# Tuning a minibinder against a Parcubacteria PPC domain

The target, a PPC domain-containing protein from the Parcubacteria group: MQAVQIRNGFFLVFNRGDNLMPALIAFCEQNDVHWGQFTAIGALEDVEIGYYDLQTREYFFKFEQGPFEVASMNGNISEMAGEKPVVHAHTVLSRPDQTLECIGGHLRSARVAFTLEMCLWHVSQPLIRQRDEETGLNLIHIEV

The starting binder, 76 residues long: NIFGLDFEIVEHNGDLYLKVDDGYGVTYHPVTEDDDELKFYYRYDDELYTFIYDEDDNELYVYDEDDDLVEIIELN

The two are predicted to dock like this:
Amino acid sequence: MQAVQIRNGFFLVFNRGDNLMPALIAFCEQNDVHWGQFTAIGALEDVEIGYYDLQTREYFFKFEQGPFEVASMNGNISEMAGEKPVVHAHTVLSRPDQTLECIGGHLRSARVAFTLEMCLWHVSQPLIRQRDEETGLNLIHIEV
Amino acid sequence: NIFGLDFEIVEHNGDLYLKVDDGYGVTYHPVTEDDDELKFYYRYDDELYTFIYDEDDNELYVYDEDDDLVEIIELN
């Protein structure tokens, strides 16, 4: 992984073969990024992508080998008591063939296929996740 | 098992899933049928594992990214 500091954050370049989530978490820990926002483009493979079913309160994740073009990736870095930085990311992936078929959802894990280029900004206020009893999710709570 | 996680094979609406319970939450991972094999993929601790379900013995054969068999998990 390569990084340059920018105003209020970092520009990151992930290398082919990097496991995205642990590499991003390790970067955030090493550089004291507790609360942040990011966007990225690039290519991913060996992707676990899915959704949360509000009725059953369960996550479902499909495996897709890829590779894929990353048409969109957006996420945040937040905190939950006593734990490593929490990465929450959604992505839209396009197949690199004539169909350009897209799949999208909650990103659990992926390997970087060729490169992933990310802009990561600090958020200057705490982003703290708390259990929401109505949904069963750990949601960001903003104190006013 | 080597993961310290609870695994089950469950059926939902005619599809098989690997159910993974890490003590904090439960996730469901749908089957991929490949050449008569019932495969499931799950990434744990920076490595992608392939689980092959043996229906006859009710067991999961677990392979690492190098295709080495690392464990056989008996299901109840």

The site centers on a target strand running from Glu58 to Phe63, rich in aromatic side chains and with backbone available for pairing. Beside it lies a polar patch that includes target Asp46, Glu48, Arg108 and Ser109. All structures and binding effects here are predictions; none has been measured. Each design is made from the best one so far, the baseline.

## Around the central strand and its flanks

Compared with the starting baseline, the binder carrying Y42V shows a predicted loss of affinity. Binder Tyr42, on strand 5, lies against target Arg108 and hydrogen bonds to it. Valine is shorter and has no hydroxyl, which may explain the loss, though the mutant cannot be placed reliably on the target.

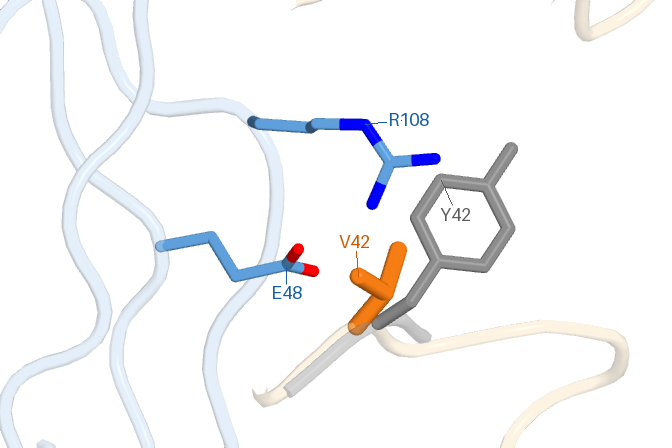
Y42V near target Glu48 and Arg108, with the old side chain gray, the new one orange and target residues blue. Each close-up shows one of several predicted models, with close polar atoms joined by dashes; a bond that most other predictions lack is treated as absent in the text.

In the model, Y17I/V26T/H29W seems unfavorable to binding. Binder Tyr17, on strand 2, rests on target Phe60, while on strand 3 Val26 grazes target Tyr59 and His29 meets target Phe61. With no dependable mutant structure, the blame cannot be divided.

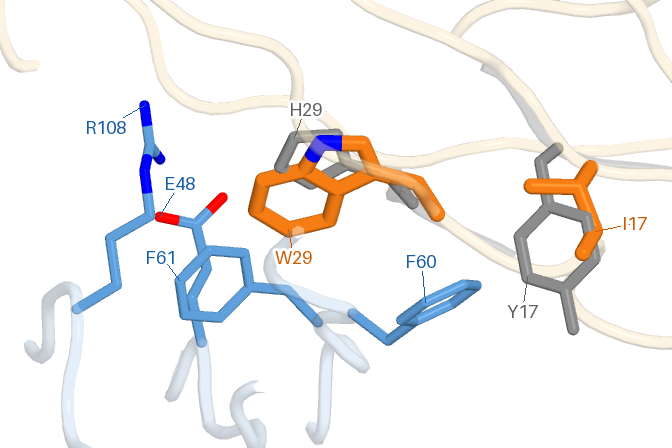
H29W and Y17I with target Glu48, Phe60, Phe61 and Arg108.

Note that Y17L/Y41M/D46F/L48H is expected to weaken the complex. Besides changing binder Tyr17 and loop residue Asp46, it replaces Tyr41 and Leu48, which both cover target Phe63. Poorer packing on the target's rings is plausible, but the new contacts are uncertain.

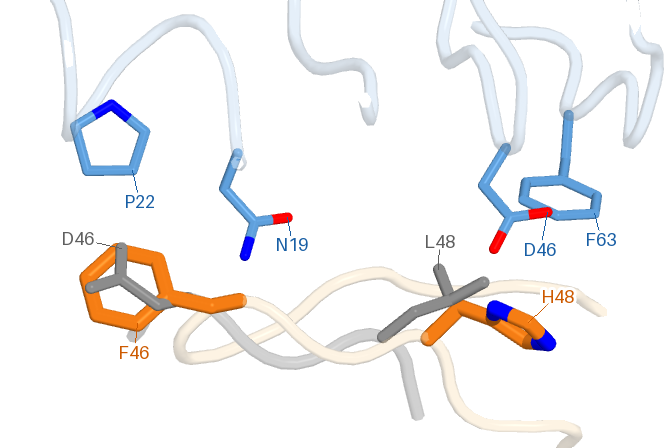
D46F and L48H with target Asn19, Pro22, Asp46 and Phe63.

Introducing D46Y leaves predicted affinity about the same. Either residue in this binder loop touches target Pro22 and hydrogen bonds to target Asn19 through its backbone, which probably explains the tolerance. The baseline keeps aspartate.

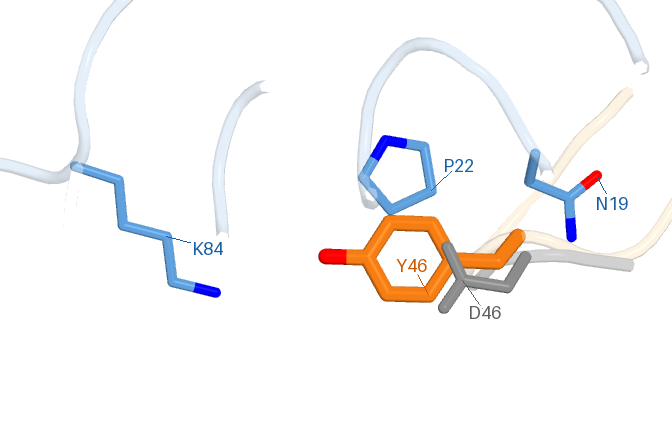
D46Y with target Asn19, Pro22 and Lys84.

For Y28F, the computed verdict is neutral, and it is not kept. Binder Tyr28, on strand 3, pairs its backbone with target Tyr59 and Phe61 and leans on target Glu58 and Phe60. Phenylalanine loses only the hydroxyl's hydrogen bond to Glu58, so that bond appears to contribute little.

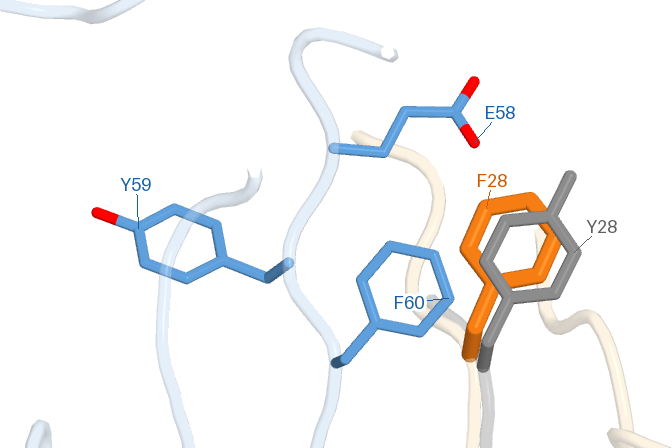
Y28F with target Glu58, Tyr59 and Phe60.

Relative to the baseline, the binder with L48E shows a large drop in predicted affinity. Binder Leu48, on strand 6, sits against target Phe63 and Asp46. No clear binding mode emerges for glutamate, but a negative charge between a hydrophobic ring and another carboxylate is likely to be costly.

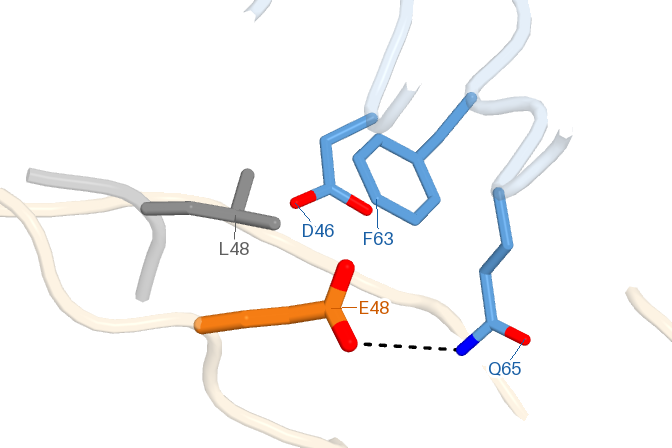
L48E with target Asp46, Phe63 and Gln65.

It seems from the prediction that T27E/Y42F/R43E/D46S is highly unfavorable. Binder Arg43, on strand 5, forms a salt bridge with target Glu48 and hydrogen bonds to target Ser109 and the backbone of target Asp46. Reversing its charge is an obvious suspect. However, binder Thr27, against target Phe61, also turns acidic and Tyr42 loses its hydroxyl, and no trustworthy structure separates these effects.

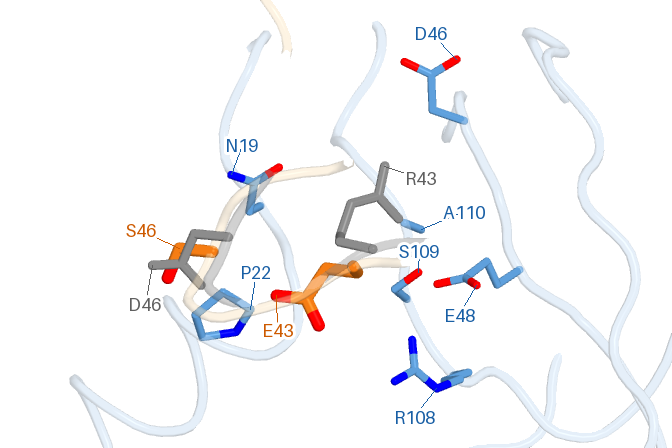
R43E and D46S with target residues including Asn19, Asp46, Glu48, Arg108 and Ser109.

## Binder strands 2 and 3 along the aromatic stretch

H29N is expected to weaken the complex. Binder His29 lays its ring against target Phe61, and asparagine, though still polar, offers less surface. The mutant's position on the target is unresolved.

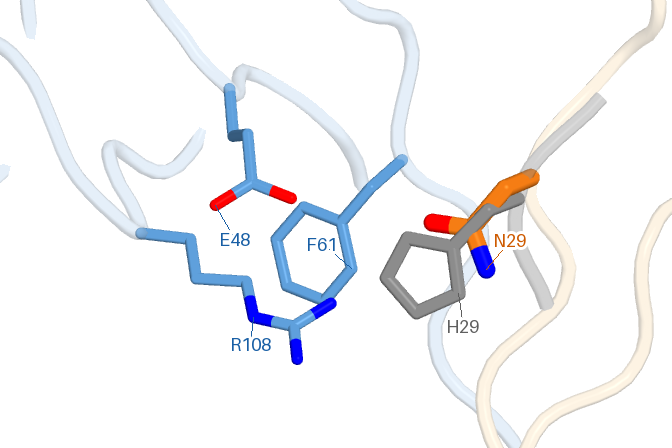
H29N with target Glu48, Phe61 and Arg108.

Putting H29M into the binder lowers its predicted affinity, again without a reliable structure. Since neither a small polar side chain nor a flexible hydrophobic one substitutes, histidine's combination of flat shape and polarity may be what fits.

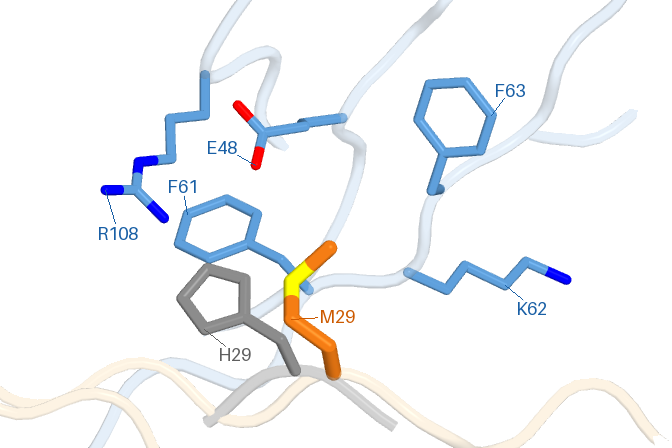
H29M with target Glu48, Phe61, Lys62, Phe63 and Arg108.

For Y28N, the computed verdict is a large gain, and it becomes the baseline. Binder Asn28 retains the backbone pairing, the hydrogen bond to target Glu58 and the contact with target Phe60, and adds a hydrogen bond to the backbone of target Tyr59. Nearby, binder Val26 now pairs with that same tyrosine's backbone, and binder Lys19 forms a salt bridge with Glu58. The short amide probably lets the strands close up more fully than either tyrosine or phenylalanine allows.

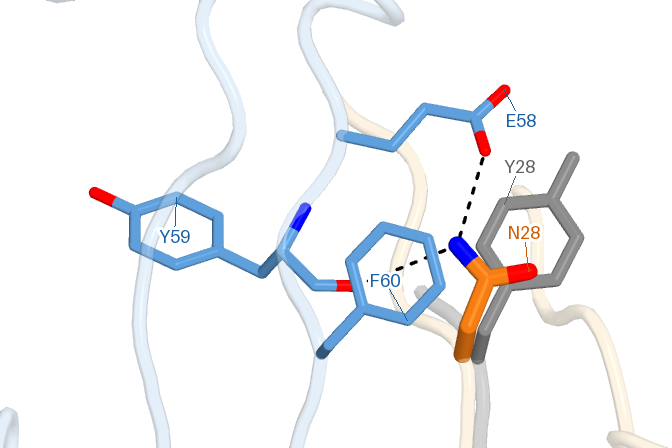
Y28N with target Glu58, Tyr59 and Phe60.

Against this new baseline, the binder carrying Y17W shows a steep loss of predicted affinity. Tryptophan contacts target Phe60 just as tyrosine does, so the contacts do not explain the result.

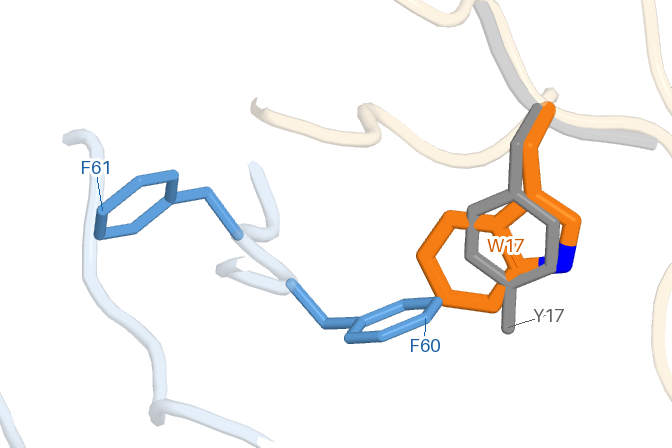
Y17W with target Phe60 and Phe61.

K19N/T27W/H29M/Y42E appears very unfavorable to modelled binding. It removes the lysine that pairs with target Glu58, adds bulk beside target Tyr59 and Phe61, and replaces the histidine and tyrosine that touch target Arg108. Any of these could matter, and no convincing complex is obtained.

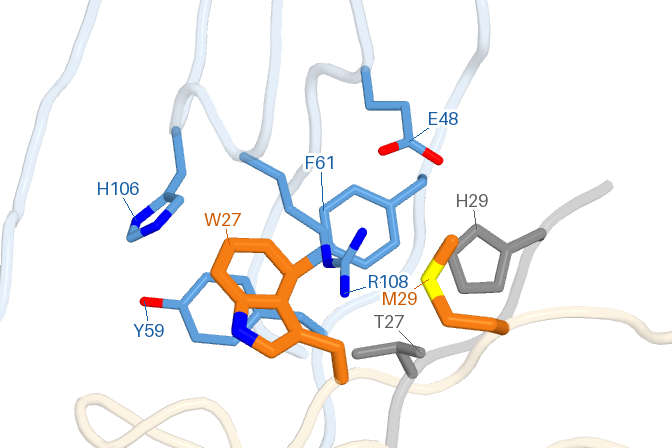
T27W and H29M with target Glu48, Tyr59, Phe61, His106 and Arg108.

Note that T27M is expected to weaken the complex. Methionine keeps threonine's contacts with target Tyr59 and Phe61 and also reaches target Arg108. Binder Asp22 gains a salt bridge to that arginine and binder Tyr24 meets both rings, but binder Tyr42 loses its hold on Arg108. The trade may be a poor one: added contacts need not improve a design.

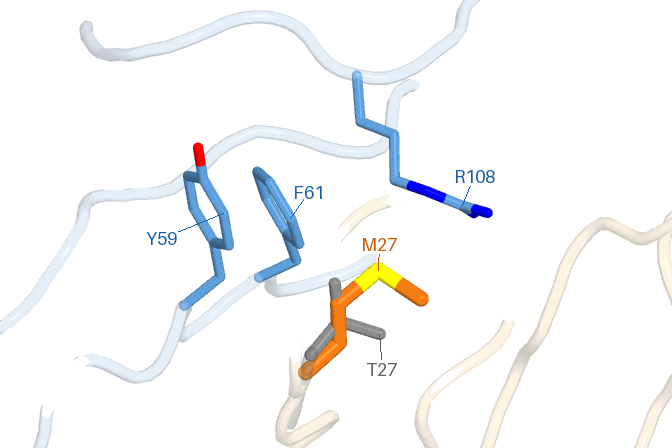
T27M with target Tyr59, Phe61 and Arg108.

Introducing N1D/G4D/N28Y/Y42M sharply decreases predicted affinity. Binder loop positions 1 and 4 make no lasting target contact before or after. With Tyr28 back, the binder's Lys19 salt bridge and Val26 pairing disappear, which supports their link to Asn28. Binder Met42 only brushes target Glu48 and Arg108, so the reversion may not be the whole cause.

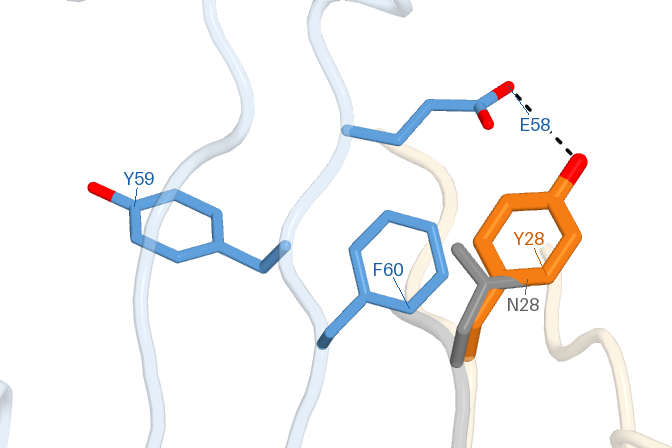
N28Y with target Glu58, Tyr59 and Phe60.

For Y17W/N28H/Y41F/L48Y, the computed verdict is a large loss, with no well-defined complex. This design includes a mutation already damaging alone, returns a ring to position 28 and alters both binder residues on target Phe63. Their separate costs are unknown, and the baseline still carries only Y28N.

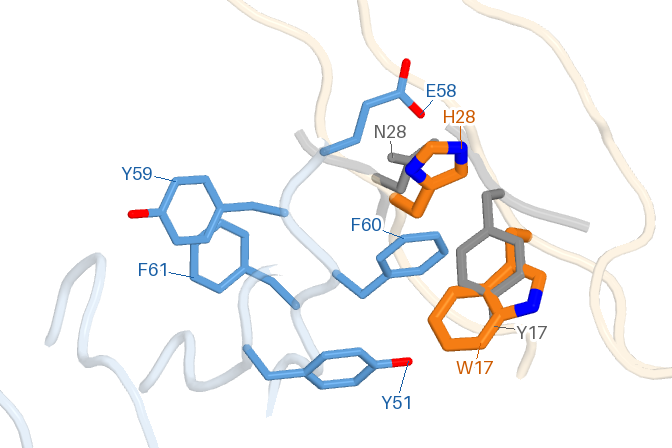
N28H and Y17W with target Tyr51, Glu58, Tyr59, Phe60 and Phe61.

## The polar patch and the ends of the paired strand

Compared with the baseline, the binder carrying E11I/V26I/Y42V/R43W shows a predicted gain in affinity, and all four mutations are kept. Binder Trp43 preserves the hydrogen bonds to target Asp46, Glu48 and Arg108, the latter two through its own backbone. It gives up the bond to target Ser109 but spreads across target Asn19, Glu48, Ser109 and Arg111, as suits a broad ring with a hydrogen bond donor. Binder His29 gains a hydrogen bond to target Glu48, and binder Glu65 a salt bridge to target Arg111.

Elsewhere in the binder, Ile11 stays off the target, Ile26 keeps valine's contacts, and Val42 hardly reaches target Arg108. Since Y42V alone hurts the starting binder, the other changes may compensate for it. Trp43 is the likeliest contributor, but no design isolates it.

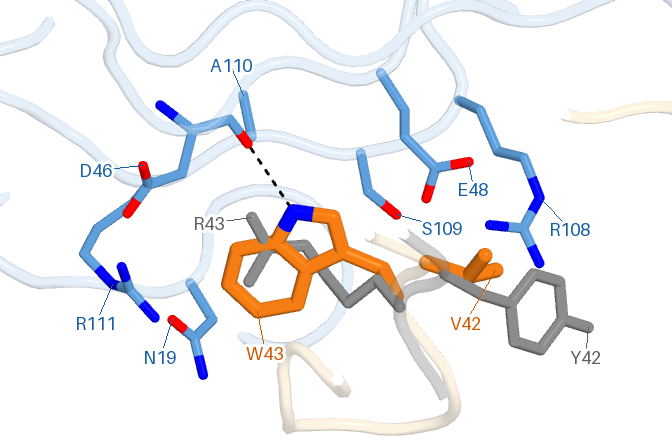
R43W and Y42V with target Asn19, Asp46, Glu48, Arg108, Ser109, Ala110 and Arg111.

It seems that I2Q/H12F/P30L, placed in that baseline, is strongly favorable to predicted binding, and it is carried forward. Proline has no backbone NH to donate. Binder Leu30 does, and it forms a backbone hydrogen bond with target Phe61 while still touching target Lys62. On binder strand 1, Phe12 keeps histidine's contact with target Phe60 and adds target Thr56. Binder position 2 remains off the interface, and His29 loses its contact with target Phe61. Longer strand pairing and broader packing could both contribute.

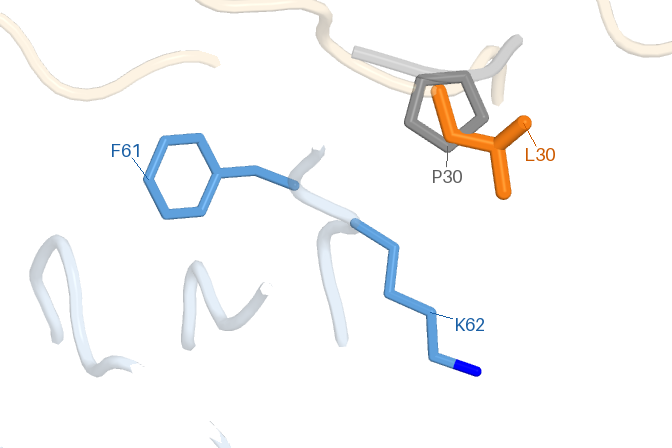
P30L with target Phe61 and Lys62.

## What the target wants from a binder

The best design combines I2Q/E11I/H12F/V26I/Y28N/P30L/Y42V/R43W. It has a confidently modelled interface and is predicted to bind far better than the start.

Its sequence: NQFGLDFEIVIFNGDLYLKVDDGYGITNHLVTEDDDELKFYVWYDDELYTFIYDEDDNELYVYDEDDDLVEIIELN

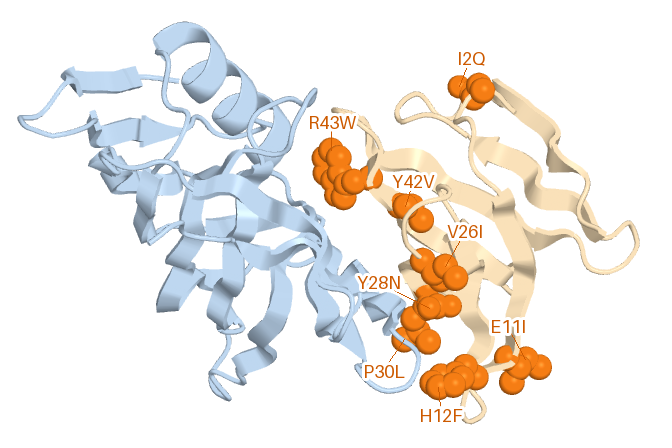
The final complex, with the target pale blue, the binder pale orange and side chains that differ from the start as orange spheres.

Above all, the predictions favor extended backbone pairing with target Tyr59 and Phe61, through binder positions 26, 28 and 30. Asparagine at 28 has the clearest support, as it is tested alone. A residue with a free backbone NH at 30 also looks useful, as does Lys19 opposite target Glu58.

Around that strand, the favored binder covers target Phe60 with Phe12 and Tyr17, and target Phe63 with Tyr41 and Leu48. At the polar patch it offers His29, a broad Trp43 and an acidic Glu65. The evidence for Phe12, Leu30 and Trp43 comes only from combined mutations. Binder position 46 accepts either aspartate or tyrosine.

The predictions argue against glutamate at binder position 48, tryptophan at 17, methionine at 27, an aromatic ring at 28, and asparagine or methionine at 29. They also disfavor trimming binder Tyr42 to valine on its own, although the best design carries that change alongside Trp43.